Improving a minibinder against bacterial cytidine deaminase

The target is a bacterial cytidine deaminase, an enzyme that converts cytidine to uridine. The site spans a helix near its N-terminus, neighbouring strands and several polar loops. The binder is a helical protein of 73 residues.

Target sequence: MSLNEEQPAEYRELLARAAEGLSRAYAPHSGFPVAAVILTTDGREFLGVNIENASYGLSLCAERAALANMVASLGPSARIALLALVSEKSNPCYPCGACREMLYPFTTDNTQLLLKAEDGEGIVVLRFRDMLPHPFSEEGK

Starting binder: MSLRDRFVDRAYRELMRDPFARRLFERAYARDYAKWRRLGPEYYGPDYDERSYAFDAVLAVLQDPEYQRRLRQ

Predicted starting complex, target first:
């Protein structure tokens, strides 16, 4: 698993759980369903799916929906260990900059982003905080 | 058994068989324990425990660039 050059089965399992959530997304305007699953450091899982509105500013992205579920359930001390994010149409599906900033306070230095690779077979694994220009250290807070 | 617990259990067993990975894990684990003790449950919440910082330490080893290079050799 972790010593194998192939990606861990548990990462693929979490992405599959996110993909199962795609049918729950409400994306009638874009036709672009997205699902996210957060796995917290204490082992809890939270699904989010995008929910579109005809008024663009009222739409909710999948990763923010998952964050809202996590915080509502566990409170603001909860931390993200893994974030799996998948789209029905186009992968890898990266979170936008605003979503990255909203998620950041709930991450650790080791939080990983898991994305379905473009070819549909592999997994893109990124350290979440590497996607931010000026990441904050938990030790500096 | 949760996905987190299955993952941590399997990863721990594998890392402990490799002396290099074991050292990386032990350093990360000690650092995370020290941070948890310093910041306390007000920062981490009441459910954050040894299994939680063990999970974080596993992730730290898996992302370590030297560890990644060794896997590819």

All structures and outcomes here are computed predictions, not measurements.

At the start, the binder's first helix lies against target Glu10, Tyr11 and Glu13, while its third crosses target Leu39, Ala81 and Leu82 and reaches Asn110. Each candidate makes one or two swaps in the binder and is compared with the current lead, initially the starting design.

The first candidate, Phe7 to Ile with Ser52 to Thr, gives a predicted loss of affinity. In the first helix, Phe7 rests against target Pro8, Glu10 and Tyr11, while third-helix Ser52 only grazes target Thr41 and Asp42. Both replacements branch close to the backbone, which helices tend to dislike. The candidate cannot be placed reliably on the target, so its new contacts are unknown.

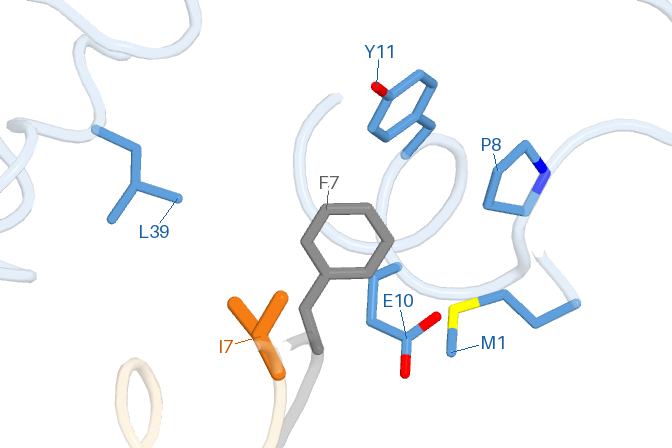
Phe7 to Ile, overlaid on the earlier pose near target Pro8, Glu10 and Tyr11, with the old side chain gray, the new one orange and target residues blue. The close-ups each come from a single predicted structure, whose polar contacts are dashed; some don't hold up in repeat predictions, and the text doesn't count them.

Introducing Ser2 to Leu and Ser52 to Asn decreases predicted affinity. Ser2, just before the first helix, brushes target Gly43, and Ser52 is similarly peripheral. Both replacements are bulkier, but with no dependable model of the complex, these faint contacts do not explain the loss.

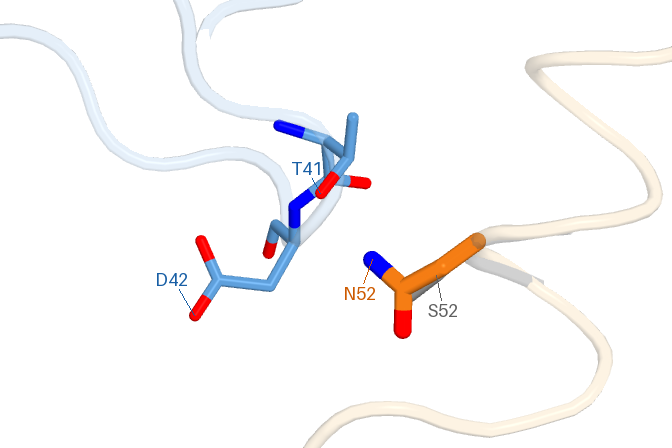
Ser52 to Asn, overlaid on the earlier pose near target Thr41 and Asp42.

The binder bearing Arg6 to Leu and Tyr67 to Trp is predicted to underperform the current lead. Arg6 forms a salt bridge with target Glu13, though it also lies near the like-charged Arg17. Tyr67, in the fourth helix, hardly reaches target Leu3. The new arrangement is uncertain, but leucine cannot form that bridge, which may matter more than relieving repulsion.

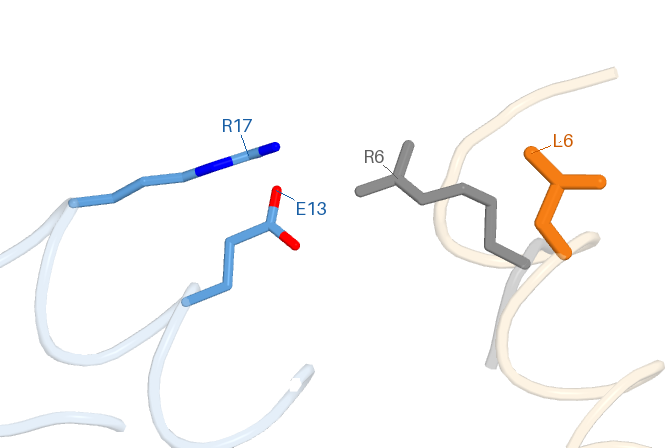
Arg6 to Leu, overlaid on the earlier pose near target Glu13 and Arg17.

Grafting Val8 to Leu and Asp56 to Gln onto the current lead improves its predicted grip. First-helix position 8 makes no lasting target contact either way. In the third helix, Asp56 hydrogen-bonds to target Thr108 and Asn110. Gln56 keeps those bonds, adds one from its backbone to Asn110, and nestles against target Thr41 and Thr108. Elsewhere, binder Lys35 gains a salt bridge to target Asp109, while binder Phe55 loses touch with target Thr41 and Leu82. A longer, neutral side chain plausibly suits this acidic neighbourhood, though Leu8 may contribute. Both swaps are carried forward.

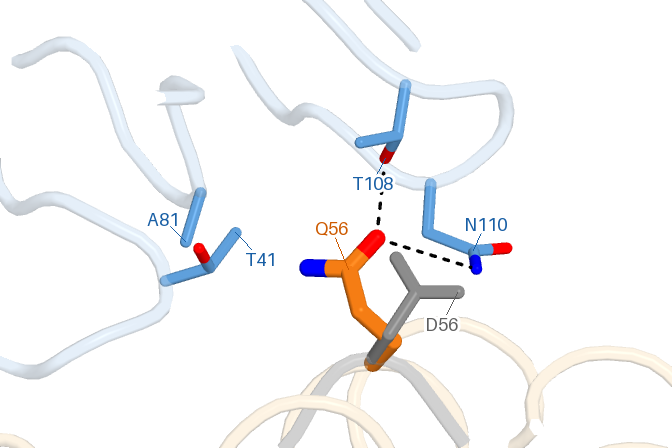
Asp56 to Gln, with target Thr41, Thr108 and Asn110.

The candidate with Ala11 to Pro and Pro41 to Ala shows a large predicted loss of affinity. Ala11 touches target Leu3, and the loop residue Pro41 skims target Ser77. No trustworthy complex emerges. Proline lacks the backbone hydrogen that a helix needs, so it may distort the first helix, while removing the other proline may loosen the loop.

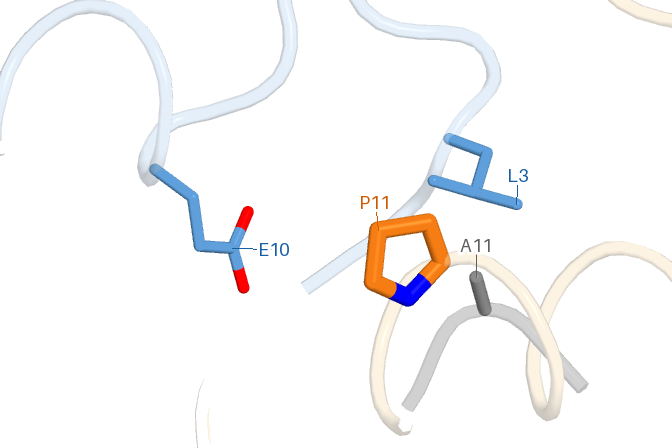
Ala11 to Pro, overlaid on the earlier pose near target Leu3 and Glu10.

Introducing Arg10 to Leu and Glu14 to Thr sharply decreases predicted affinity. Both sit in the first helix, where Arg10 pairs with target Glu10 and Glu14 leans on target Leu3. The candidate's placement is unresolved. Losing the salt bridge is a plausible cause, but so is the shorter, less helix-friendly threonine.

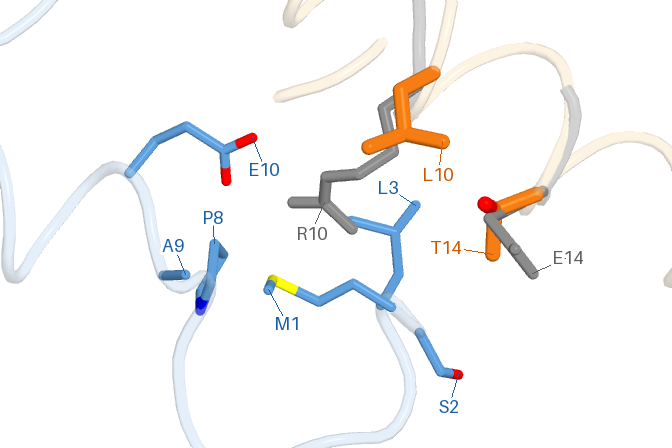
Arg10 to Leu and Glu14 to Thr, overlaid on the earlier pose near target Leu3 and Glu10.

The binder bearing Phe7 to Leu alone is predicted to fall far short of the current lead, and it finds no reliable position on the target. Leucine is hydrophobic and comfortable in helices, so those properties are apparently not enough. The broad, flat ring probably covers target Pro8, Glu10 and Tyr11 in a way that a smaller side chain cannot.

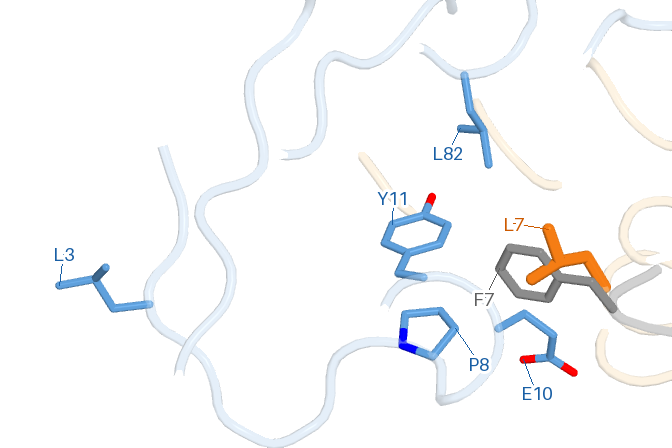
Phe7 to Leu, with target Pro8, Glu10 and Tyr11.

Grafting Leu15 to Val and Tyr44 to Phe onto the current lead greatly loosens its predicted grip. First-helix Leu15 touches target Leu3, and the loop residue Tyr44 only skirts target Ser77 and Arg79. The swaps shorten one side chain and remove a hydroxyl from the other. The resulting model is unreliable, and the old contacts do not account for so large a drop.

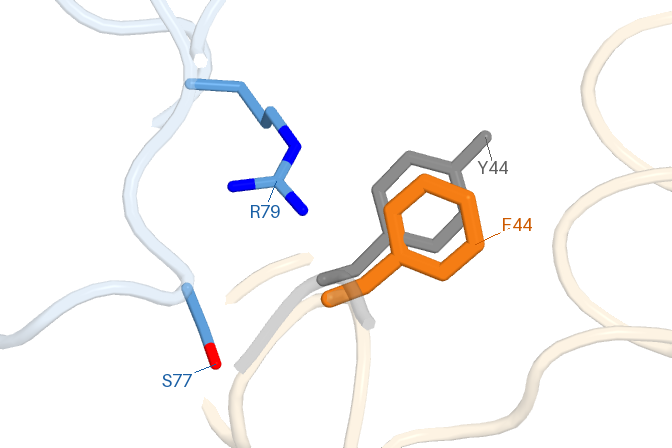
Tyr44 to Phe, overlaid on the earlier pose near target Ser77 and Arg79.

Combining Arg4 to Tyr with Phe7 to Met brings a large predicted loss of affinity. First-helix Arg4 hydrogen-bonds to the backbone of target Thr41 and lies along target Leu39, Asp42 and Gly43. New contacts cannot be read with confidence. Tyrosine removes a positive charge beside an acidic loop, and flexible methionine again removes the ring at position 7, so either could be responsible.

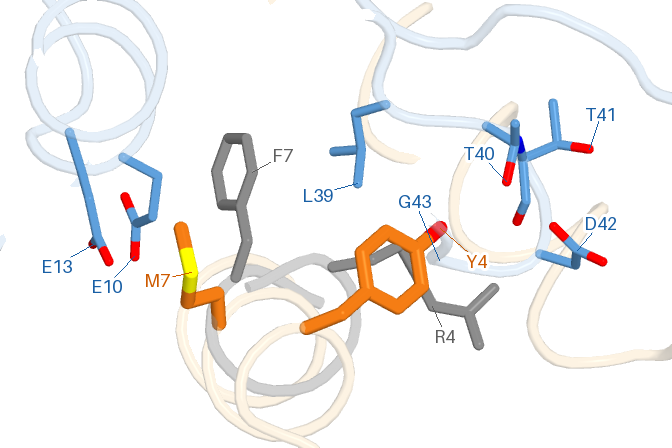
Arg4 to Tyr and Phe7 to Met, overlaid on the earlier pose near target Glu10, Thr41 and Asp42.

Introducing Leu3 to Thr alone strongly decreases predicted affinity and leaves the binding geometry in doubt. Near the start of the first helix, the binder's Leu3 lies against target Glu10 and Glu13. Glutamates have nonpolar stems beneath their charged tips, and short, polar threonine probably covers these less well than leucine.

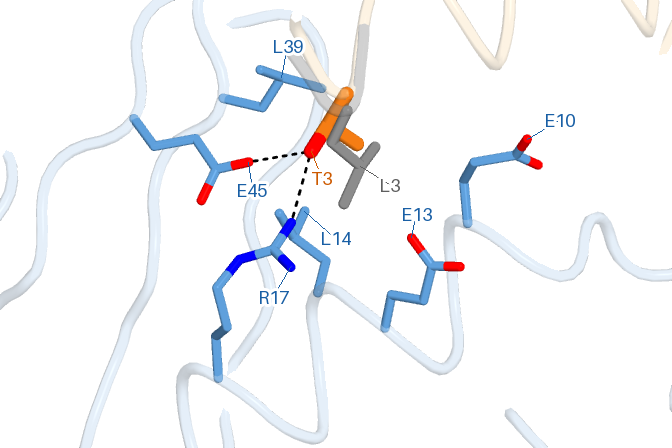
Leu3 to Thr, with target Glu10, Glu13 and Leu14.

The binder bearing Tyr43 to Val and Gln56 to Asn is predicted to underperform the current lead. The loop residue Tyr43 rests on target Arg79 and hydrogen-bonds to it through its own backbone. Valine offers less surface. Asparagine keeps the amide of Gln56 but is as short as the original aspartate, so it may not span target Thr41, Thr108 and Asn110. Without a credible complex, both explanations remain tentative.

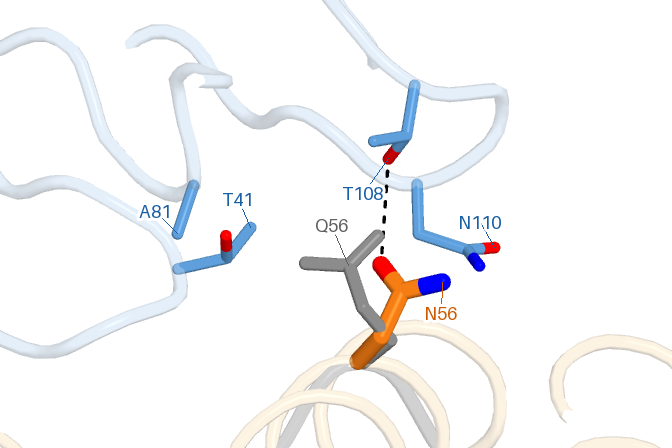
Gln56 to Asn, with target Thr41, Thr108 and Asn110.

Grafting Leu62 to Thr and Gln63 to Arg onto the current lead greatly weakens its predicted grip. In the third helix, Leu62 touches target Leu3, while Gln63 hydrogen-bonds to target Gln112 and lies against Arg127. The new pose is uncertain, but threonine gives up hydrophobic surface, and arginine may be repelled by the target's own arginine.

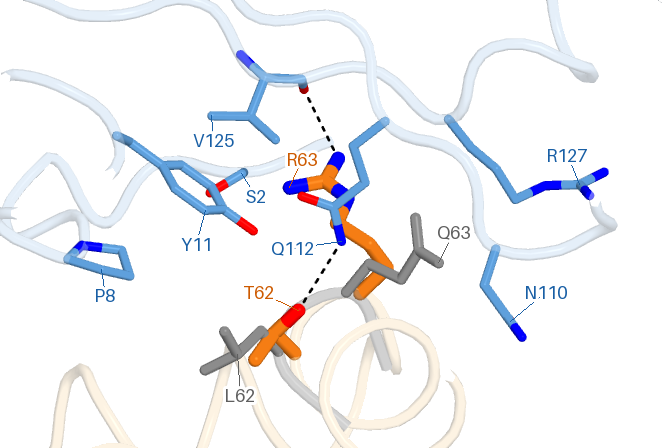
Gln63 to Arg and Leu62 to Thr, with target Pro8, Gln112 and Arg127.

The candidate with Glu42 to Ala and Leu62 to Val shows a large predicted loss of affinity and no settled placement. The loop residue Glu42 bonds to target Ser77 through its backbone, which alanine could also do. Suspicion therefore leans toward position 62, again shortened and branched near the backbone, although neither swap is tested alone.

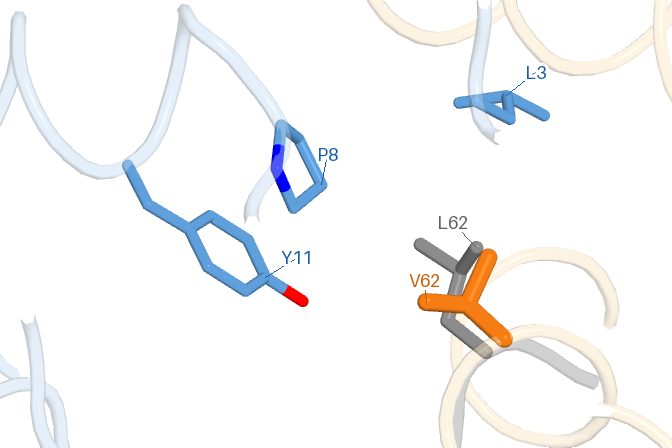
Leu62 to Val, overlaid on the earlier pose near target Leu3, Pro8 and Tyr11.

Introducing Phe7 to Arg and Lys35 to Arg sharply decreases predicted affinity, and the complex cannot be modelled convincingly. Second-helix Lys35 pairs with target Asp109, and arginine retains the necessary charge. The likelier cause is replacing the Phe7 ring, for which a positive charge near target Glu10 may be a poor substitute.

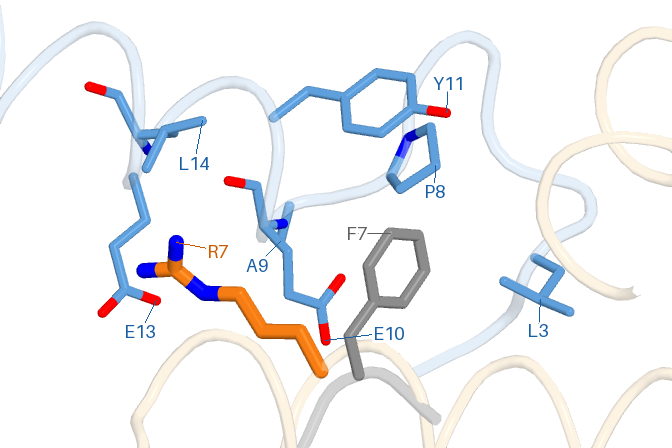
Phe7 to Arg, overlaid on the earlier pose near target Pro8, Glu10 and Tyr11.

The binder bearing Phe7 to Asp alone is predicted to perform far below the current lead, again without a dependable pose. Aspartate removes the ring that covers target Pro8 and Tyr11 and would put negative charge near target Glu10. Taken together, the swaps here suggest a need for aromatic size and shape.

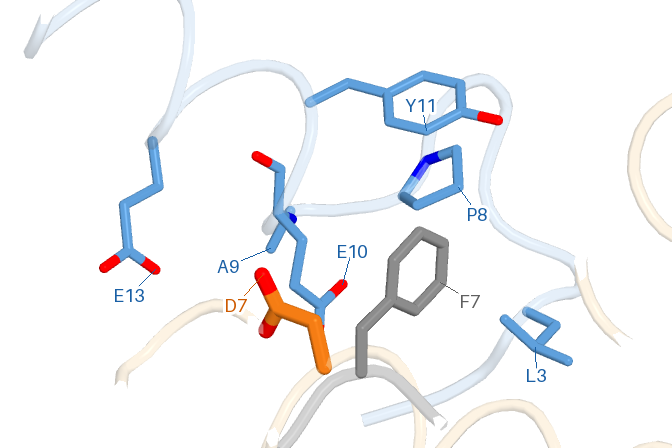
Phe7 to Asp, overlaid on the earlier pose near target Pro8, Glu10 and Tyr11.

Grafting Asp32 to Glu onto the current lead greatly improves its predicted grip. In the second helix, Asp32 scarcely reaches target Asn110, whereas Glu32, one carbon longer, hydrogen-bonds to it. The target's C-terminal end also engages: binder Arg38 bonds to the backbone of target Glu138 and Glu139, and binder Leu39 settles against Glu139. These gains apparently outweigh the like charges of Glu32 and target Glu139, the lost backbone bond from binder Gln56, and reduced contact between binder Tyr43 and target Arg79. This swap acts alone, earns the credit and is kept.

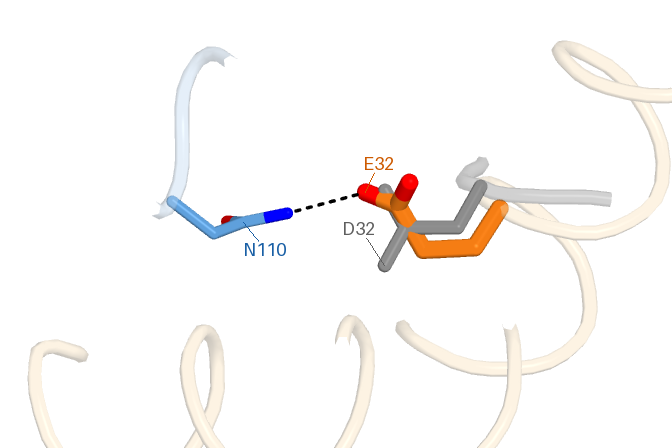
Asp32 to Glu, with target Asn110.

The candidate with Leu15 to Tyr and Gln63 to Met gives a predicted gain in affinity. Position 15 now has no persistent target contact with either side chain. Met63 gives up glutamine's hydrogen bond to the backbone of target Asn110 but lies along target Gln112, Leu126 and Arg127, where a flexible, nonpolar chain may fit well. Binder Phe7 also reaches target Leu82, and binder Ser52 bonds to the backbone of target Thr41. The two swaps cannot be credited separately, and both enter the current lead.

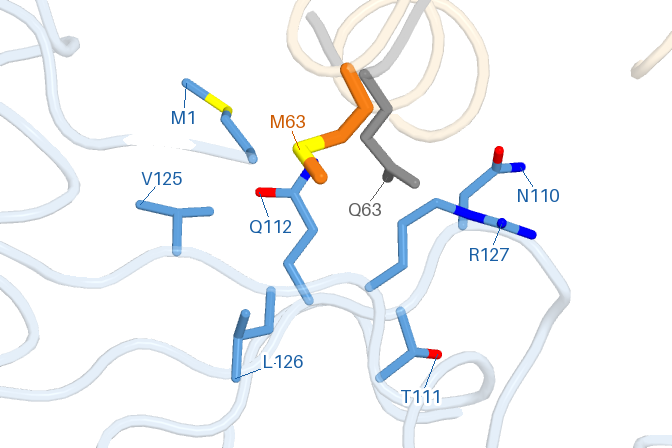
Gln63 to Met, with target Gln112, Leu126 and Arg127.

Introducing Arg4 to Tyr and Met63 to Phe decreases predicted affinity. Tyr4 stays against target Asp42 and Gly43 but loses arginine's bond to the backbone of Thr41. Phe63 keeps methionine's contacts and adds target Val125. Other contacts shift, with binder Phe7 leaving target Pro8 and binder Gln56 drawing back from target Thr41. The lost bond or the stiffer ring at position 63 may outweigh the extra surface.

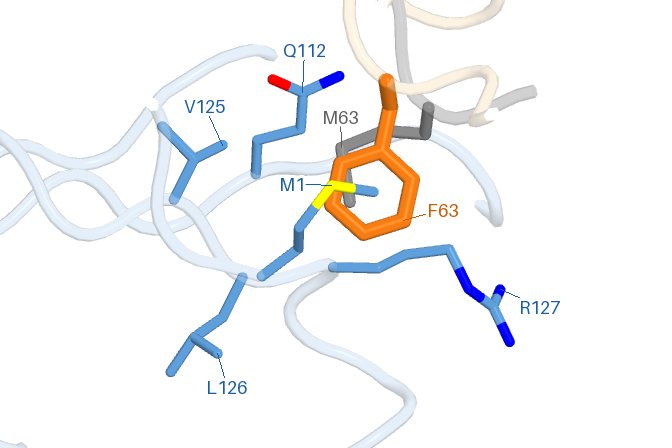
Met63 to Phe, with target Gln112, Val125, Leu126 and Arg127.

The binder bearing Leu3 to Phe and Tyr43 to Phe is predicted to underperform the current lead. Phe3 leaves target Glu13 and reaches Leu39 and Leu82, while binder Phe7 loses its own contact with that Leu82, suggesting that the rings compete. Phe43 keeps the backbone bond to target Arg79 but lacks the hydroxyl that by now bonds to target Glu139. Either change could explain the loss.

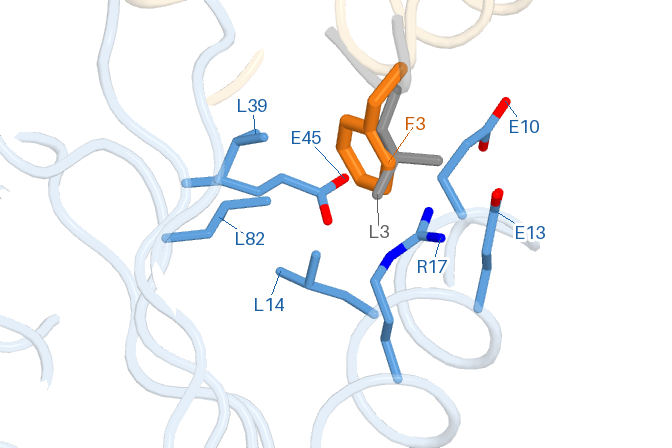
Leu3 to Phe, with target Glu13, Leu39 and Leu82.

The best design overall carries Val8 to Leu, Leu15 to Tyr, Asp32 to Glu, Asp56 to Gln and Gln63 to Met. It is predicted to bind far better than the starting design, with a confidently modelled interface.

Final binder: MSLRDRFLDRAYREYMRDPFARRLFERAYAREYAKWRRLGPEYYGPDYDERSYAFQAVLAVLMDPEYQRRLRQ

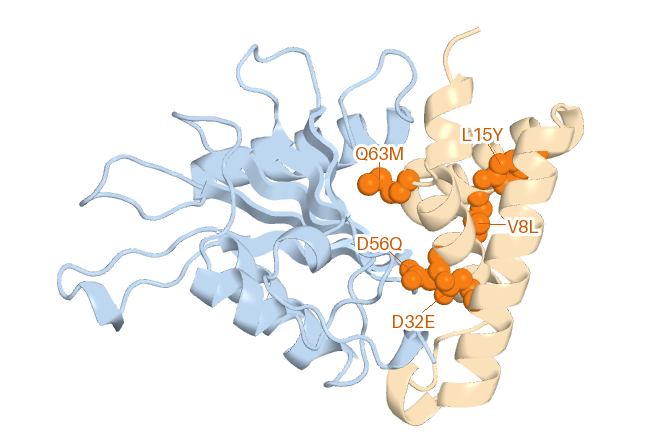
The final complex, with the target pale blue, the binder pale orange and side chains that differ from the start as orange spheres.

Against the target's N-terminal helix, the predictions favor phenylalanine at binder position 7 and leucine at position 3, both supported by single swaps. They also favor glutamate at position 32, long enough to reach target Asn110. Paired swaps give softer support to glutamine at 56 beside target Thr108 and Asn110, methionine at 63 along target Leu126 and Arg127, leucine at 62, and tyrosine at 43. In the final model, binder Phe55 and Leu59 cover target Leu39, Ala81 and Leu82, while the basic side chains at binder positions 4, 6, 10, 35 and 38 meet the target's acidic helix, loops and C-terminal end.

The predictions discourage replacing the ring at position 7 or shrinking the leucine at 3. More tentatively, they discourage shortening positions 56 and 62, putting proline in the first helix, removing its arginines, placing positive charge beside target Arg127, and adding aromatic bulk at positions 3 or 63 merely to touch more of the target.